Swapping side chains on a minibinder for an MqsA family antitoxin

The target is a type II toxin-antitoxin system antitoxin of the MqsA family, from Peptostreptococcaceae.

Target sequence: MSIEKRKIYCSKCNENVEYLIINEVKEEYKNVIVNVEQNIGICSQCKERLYVTELEEANLDRLYTKYRELTGIVSPKDIIEFREKYNISQRELVAILDWGKMTINRYERGSLPNQSHSEILKLIISNENYFREKVKDAYKMGRITEKIYNLNKS

Starting binder: DILFFLKNEDVEEDDEFDPEFFKVAFRYLDYLIKRAAKNPDSPELIKEAQEFLAALLKVLTEFIEKEQQ

The predicted pose of the binder on its target:
Amino acid sequence: MSIEKRKIYCSKCNENVEYLIINEVKEEYKNVIVNVEQNIGICSQCKERLYVTELEEANLDRLYTKYRELTGIVSPKDIIEFREKYNISQRELVAILDWGKMTINRYERGSLPNQSHSEILKLIISNENYFREKVKDAYKMGRITEKIYNLNKS
Amino acid sequence: DILFFLKNEDVEEDDEFDPEFFKVAFRYLDYLIKRAAKNPDSPELIKEAQEFLAALLKVLTEFIEKEQQ
């Protein structure tokens, strides 16, 4: 029953076809030499490149993972572990940092933070006093509740 | 699903333009358009392509406007 999982619509052939996977290397991304694997789906009949969701998303994930490793950008795992350490939600963290409401959610799903956001996140992860000052300021400015403030003041 | 954000979210002040993400989005749009062109009896396919294009244009326009700030 798994045979149909390997078929995808090919517009040139105008039918569902089996696809083949070609391995390529992406050498550079944003002026960094990354040399990451790219898996390209092609139609087994006409050889046109097909949009294969699983492959396209894995290619981006592999690229972003390598880019984070090479540039020091904070990882989704680092952010998730930080939030779990302090028992705070994504929404509470963006409120503490005064960021857009979906910003942490996007980073945890694999979007790349800009350098400024990455450095702030790395700093709160590595420096507990810095984080607690951010929490204190967020409370004073009315961005978080007293419950969250008390939970994180020690 | 990385493309999920195009359908459900506005561009935030701190978001950066990522050319690789948009290359993937444009390949998906190309796929949708070609599928719709080959299936004229299926008007839902044209609508799907139109909706994705609209979402993509909205996000790109927001990035352009943000860079002009």
């Amino acid at each position: 029953m798994s045979i149909e999982k390997r078929k995808i619509y090919c517009s040139k052939c105008n039918e569902n076809v089996e696809y083949l996977i070609i391995n390529e290397v992406k050498e550079e991304y944003k002026n960094v030499i990354v040399n990451v694997e790219q898996n390209i789906g092609i139609c087994s009949q006409c050889k046109e490149r097909l949009y294969v969701t699983e492959l396209e998303e894995a290619n981006l994930d592999r690229l972003y993972t390598k880019y984070r490793e090479l540039t020091g950008i904070v990882s989704p795992k680092d952010i998730i572990e930080f939030r779990e350490k302090y028992n705070i939600s994504q929404r509470e963290l963006v409120a503490i940092l005064d960021w857009g409401k979906m910003t942490i959610n996007r980073y945890e799903r694999g979007s790349l933070p800009n350098q400024s956001h990455s450095e702030i996140l790395k700093l709160i992860i590595s420096n507990e006093n810095y984080f607690r000052e951010k929490v204190k300021d967020a409370y004073k400015m009315g961005r978080i509740t007293e419950k969250i403030y008390n939970l994180n003041k020690s | 699903d990385i493309l999920f954000f195009l359908k459900n979210e506005d561009v935030e002040e701190d978001d950066e333009f990522d050319p690789e993400f948009f290359k993937v989005a444009f390949r998906y749009l190309d796929y949708l358009i070609k599928r719709a062109a080959k299936n004229p009896d299926s008007p839902e396919l044209i609508k799907e392509a139109q909706e994705f294009l609209a979402a993509l244009l909205k996000v790109l326009t927001e990035f352009i406007e943000k860079e002009q700030q």

Nothing here was tested at the bench, so all structures and effects on binding are computed predictions.

What does F4W do in the binder's first helix? Predicted binding is essentially unchanged. Phenylalanine only grazes the target's R109, while the larger tryptophan rests against both M102 and R109. The added contact brings no clear benefit, and the starting design remains the running best.

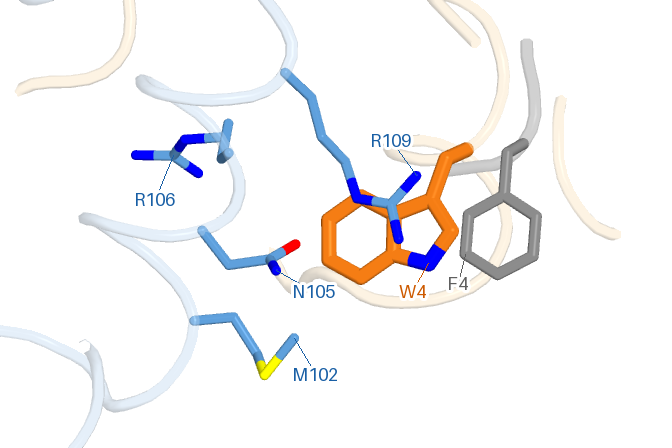
F4W beside target M102, N105, R106 and R109, with the old side chain gray, the new one orange and target residues blue. Each close-up shows one of several predicted models, with close polar atoms joined by dashes; some don't hold up in repeat predictions, and the text doesn't count them.

How do D1S, F5W and D18F fare together? This mutant ranks far worse and cannot be placed reliably on the target. The binder's D1 hardly reached the target, F5 lay against target R106, and D18 hydrogen-bonded to target Y29 and Y64. Phenylalanine cannot make those bonds, a plausible cost, though the other swaps may contribute.

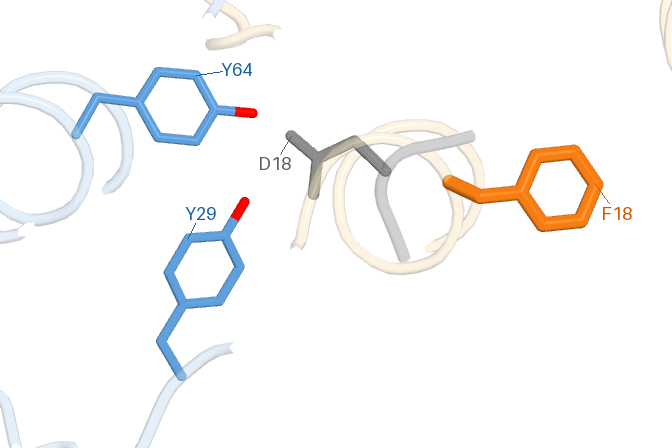
D18F, overlaid on the earlier pose, with target Y29 and Y64.

What about I2H, E16N and E20L? Predicted affinity decreases sharply, and the binding pose is uncertain. The binder's I2 sat against target L60, while E16 and E20 formed salt bridges with target K30 and K26. Removing both negative charges may leave those lysines poorly matched.

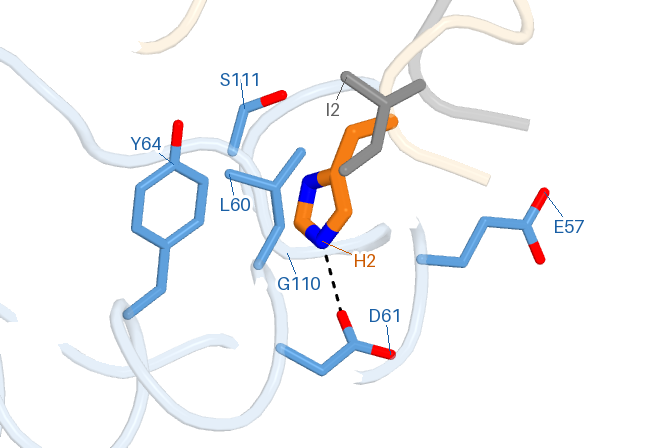
I2H with target E57, L60 and Y64.

What happens with V24I, Y31E and K34M in the second helix? The mutant is predicted to bind much more weakly. The binder's V24 and Y31 both leaned on target Y51, and neither replacement does. I24 keeps only target L60, E31 skims target Y9 and S11, and M34 meets S11 as the lysine did. Uncovering the Y51 ring is a likely part of the loss.

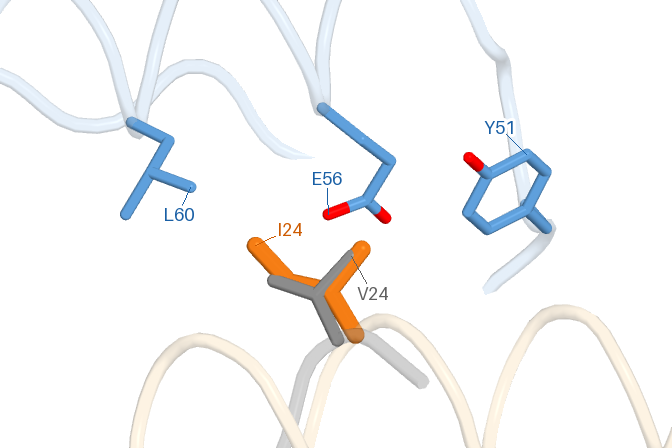
V24I with target Y51, E56 and L60.

How does the binder respond to E9L, E20D and R27M? It ranks far worse. L9 gives up the salt bridge to target R106, and M27 the one to target E56, although methionine still lies against R49 and Y51 there. The shorter D20 keeps its pairing with target K26 but no longer reaches L63. Both charge and reach may matter, but their effects cannot be separated.

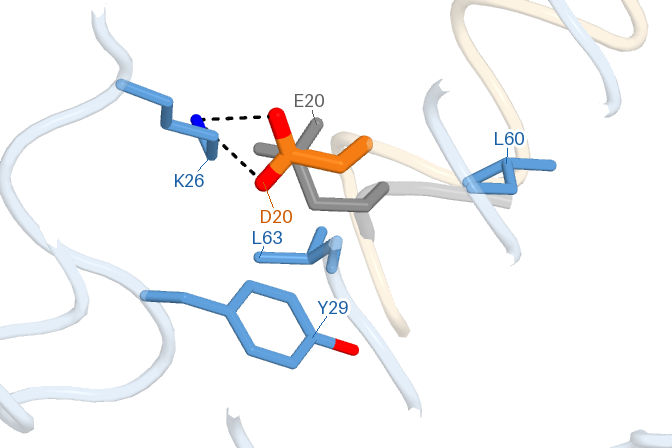
E20D with target K26, Y29, L60 and L63.

What follows from E12R, D15N and K38E? Predicted binding is reduced. R12 loses the glutamate's contact with target G100, N15 trades a salt bridge to target R106 for hydrogen bonds to R106 and S111, and E38 shifts from target S11 to Y9. The binder's I2 and F5 also lose packing. Making the loop less acidic may suit its arginine neighbor poorly.

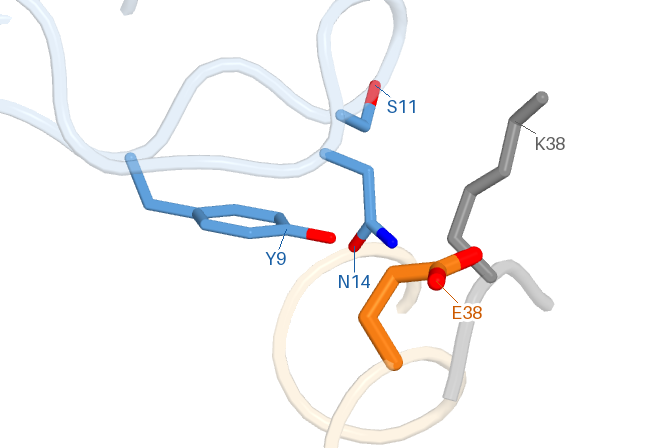
K38E with target Y9, S11 and N14.

Where do L3S, R27N and R35H lead? Predicted affinity falls steeply, with no dependable pose. The binder's L3 and R35 had only glancing contacts, whereas R27 lay along target R49 and Y51 and paired with E56. That makes R27N the leading suspect.

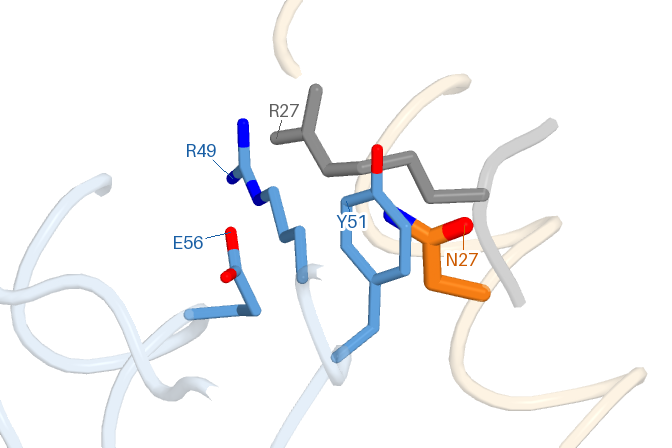
R27N with target R49, Y51 and E56.

What does R27T do alone? It is expected to hurt binding. Threonine still touches target Y51 but loses R49 and the E56 salt bridge, and the binder's Y28 and Y31 come away from Y51. Arginine's length and charge appear to be worth having, despite the like charge of target R49 nearby.

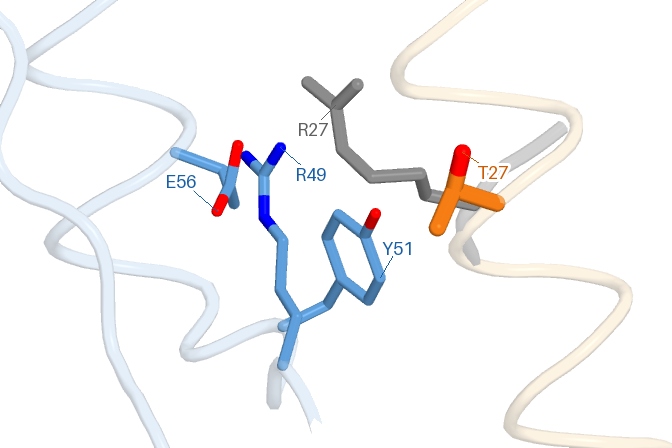
R27T with target R49, Y51 and E56.

And Y28K, one position along? This mutant is predicted to bind more tightly and becomes the running best. Lysine rests on target Y51 as tyrosine did, while the binder's Y31 gains packing against target I8 and a hydrogen bond to the backbone of Y9. Perhaps the slimmer, flexible side chain lets the helix settle closer to that target strand.

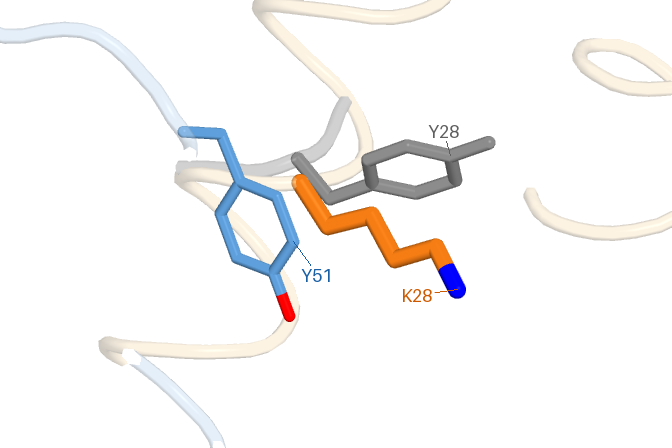
Y28K with target Y51.

With K28 carried forward, how do E20R, R27E and K38V fare? They rank far worse, and the pose cannot be trusted. The charge reversals would bring an arginine toward target K26 and a glutamate toward target E56, so repulsion is a reasonable explanation. K38V also alters a contact with target Y9.

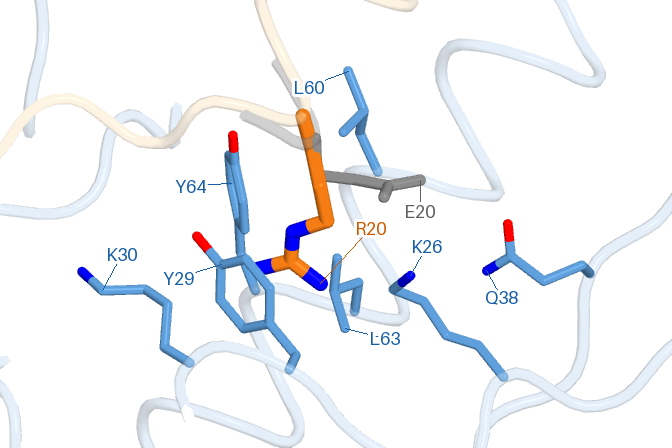
E20R, overlaid on the earlier pose, with target K26, Y29 and L63.

What comes of D1N, F5E and K38S? Predicted affinity stays about level. N1 makes a backbone hydrogen bond with target E57, E5 leaves target R106 for a salt bridge with R109, and S38 hydrogen-bonds to target Y9. Meanwhile the binder's E9 loses target M102, and D15 loses its bridge to R106. Gains and losses may cancel, and none of these swaps is kept.

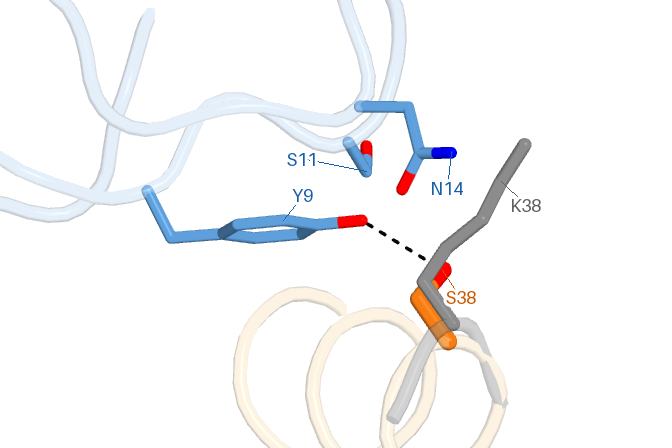
K38S with target Y9, S11 and N14.

What does F4W do now that K28 is present? The mutant ranks about the same as the running best. Where phenylalanine brushed target R109, tryptophan lies against R106 and R109, and the binder's E9 gains a salt bridge to R109. Again, more contact does not translate into a clear advantage.

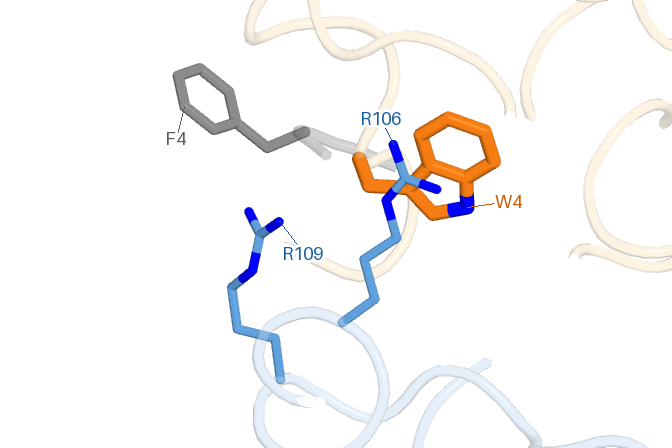
F4W with target R106 and R109.

How about I2F near the binder's N terminus? It leaves predicted binding much as it was. Isoleucine and phenylalanine both sit against target L60 and Y64, so this patch seems to accept either hydrophobic shape.

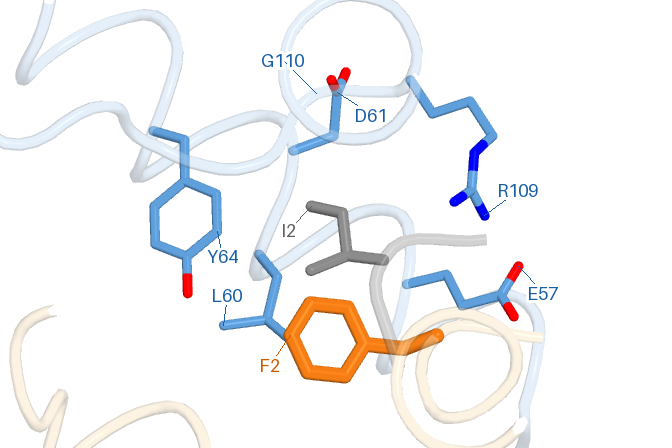
I2F with target E57, L60 and Y64.

What is the effect of L3I, D10E and D15H? The ranking hardly moves. I3 exchanges a faint contact with target Y51 for packing on L60 and a backbone hydrogen bond to E57, while E10 stays peripheral. H15 touches target R106 but lacks the aspartate's salt bridge, which therefore seems dispensable in this combination.

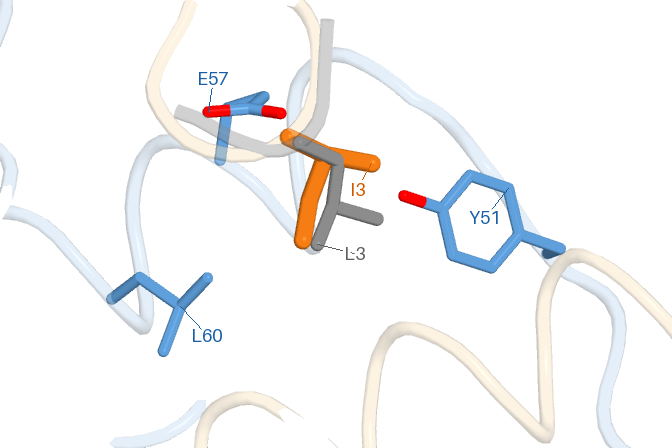
L3I with target Y51, E57 and L60.

What happens with E12Q in the binder's loop? Predicted binding is unchanged. Both side chains merely skim target G100, T103 and R106, so the charge probably contributes little here.

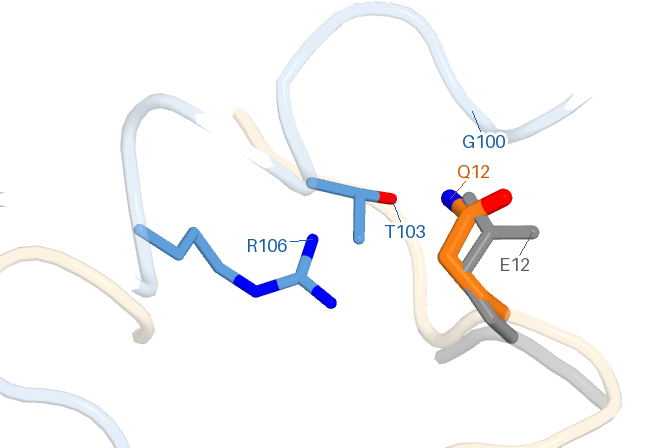
E12Q with target G100, T103 and R106.

And D10N in the same loop? The mutant is expected to bind about as well as the running best. Aspartate only just reached target R106, and asparagine has no lasting partner, so there was apparently little to lose.

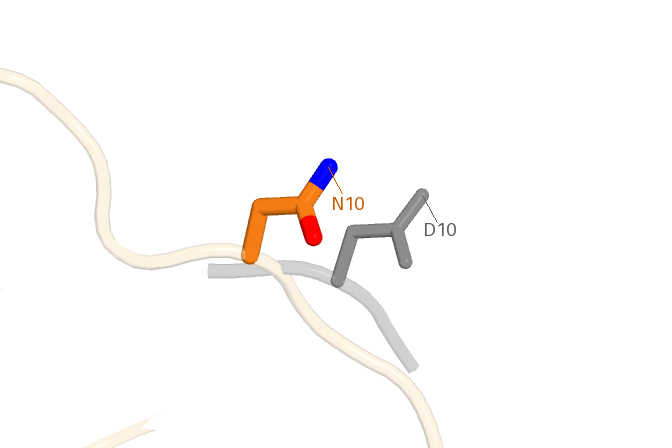
D10N, with no target residue near enough to be drawn.

How do F4W, F5E and L53S fare together? Predicted affinity increases, and all three swaps enter the running best. W4 spreads across target M102, N105, R106 and R109. E5 keeps the phenylalanine's packing on target R106 and adds a salt bridge to it, plus a hydrogen bond to S111. The binder's N8 moves onto M102 and R106 as E9 loses its packing there. Position 53, in the third helix, has no stable target contact before or after. F4W alone was neutral, as was an earlier mutant containing F5E, so the two may cooperate, but an indirect effect of L53S cannot be excluded.

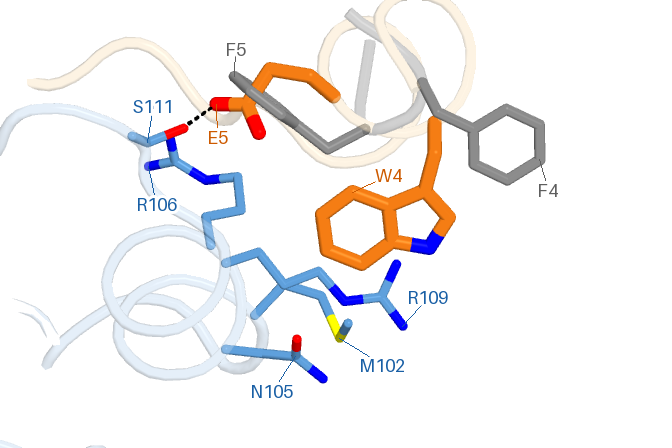
F4W and F5E with target M102, N105, R106, R109 and S111.

What does D1N do on this background? The mutant ranks worse. Asparagine removes a like-charge encounter with target E57, which ought to be welcome, yet the binder's N8 loses its hold on target M102 and R106, while I2 and E9 regain packing. The first helix may have shifted, although the same swap was tolerated in an earlier combination, and the contacts do not settle the cause.

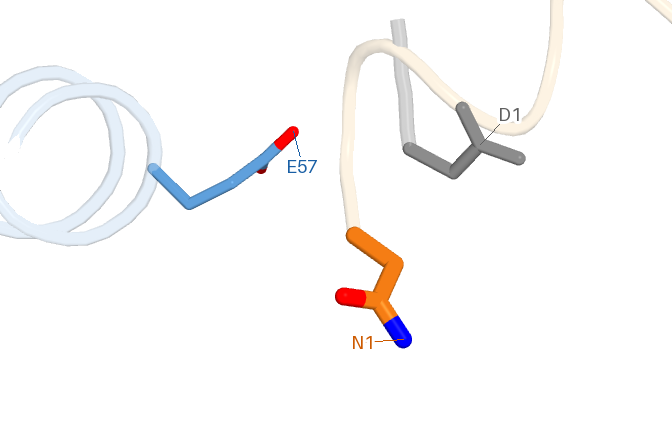
D1N with target E57.

The overall best carries F4W, F5E, Y28K and L53S. It ranks far better than the starting design, and its interface is predicted with confidence.

Final binder: DILWELKNEDVEEDDEFDPEFFKVAFRKLDYLIKRAAKNPDSPELIKEAQEFSAALLKVLTEFIEKEQQ

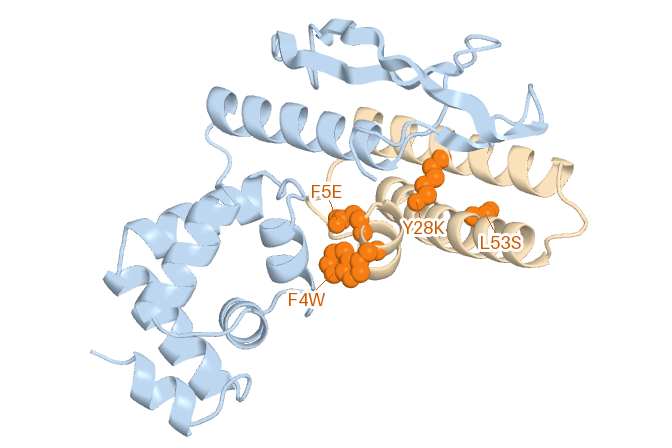
The final complex, with the target pale blue, the binder pale orange and the side chains that differ from the start as orange spheres.

For this target, the predictions favor a binder that matches its charges and covers its exposed nonpolar surfaces. Around target M102, R106 and R109, they favor a broad aromatic at binder position 4 together with an acid at 5, a pairing whose gain was seen only alongside S53. Binder E9 also pairs with R106. Further along, acids at 16 and 20 meet target K30 and K26, and D18 hydrogen-bonds to target Y29 and Y64, though these positions were changed only in combinations.

In the second helix, the clearest predicted preferences are a long, positive arginine at 27, reaching target E56, and lysine over tyrosine at 28. Binder V24 and Y31 cover target Y51, with Y31 also reaching target I8 and Y9. Conservative swaps at binder positions 2, 10 and 12 made little predicted difference. The predictions argue against shortening R27, reversing the charges at 20 and 27, stripping acids from the stretch between 16 and 20, uncovering target Y51, or replacing the final design's D1 with asparagine.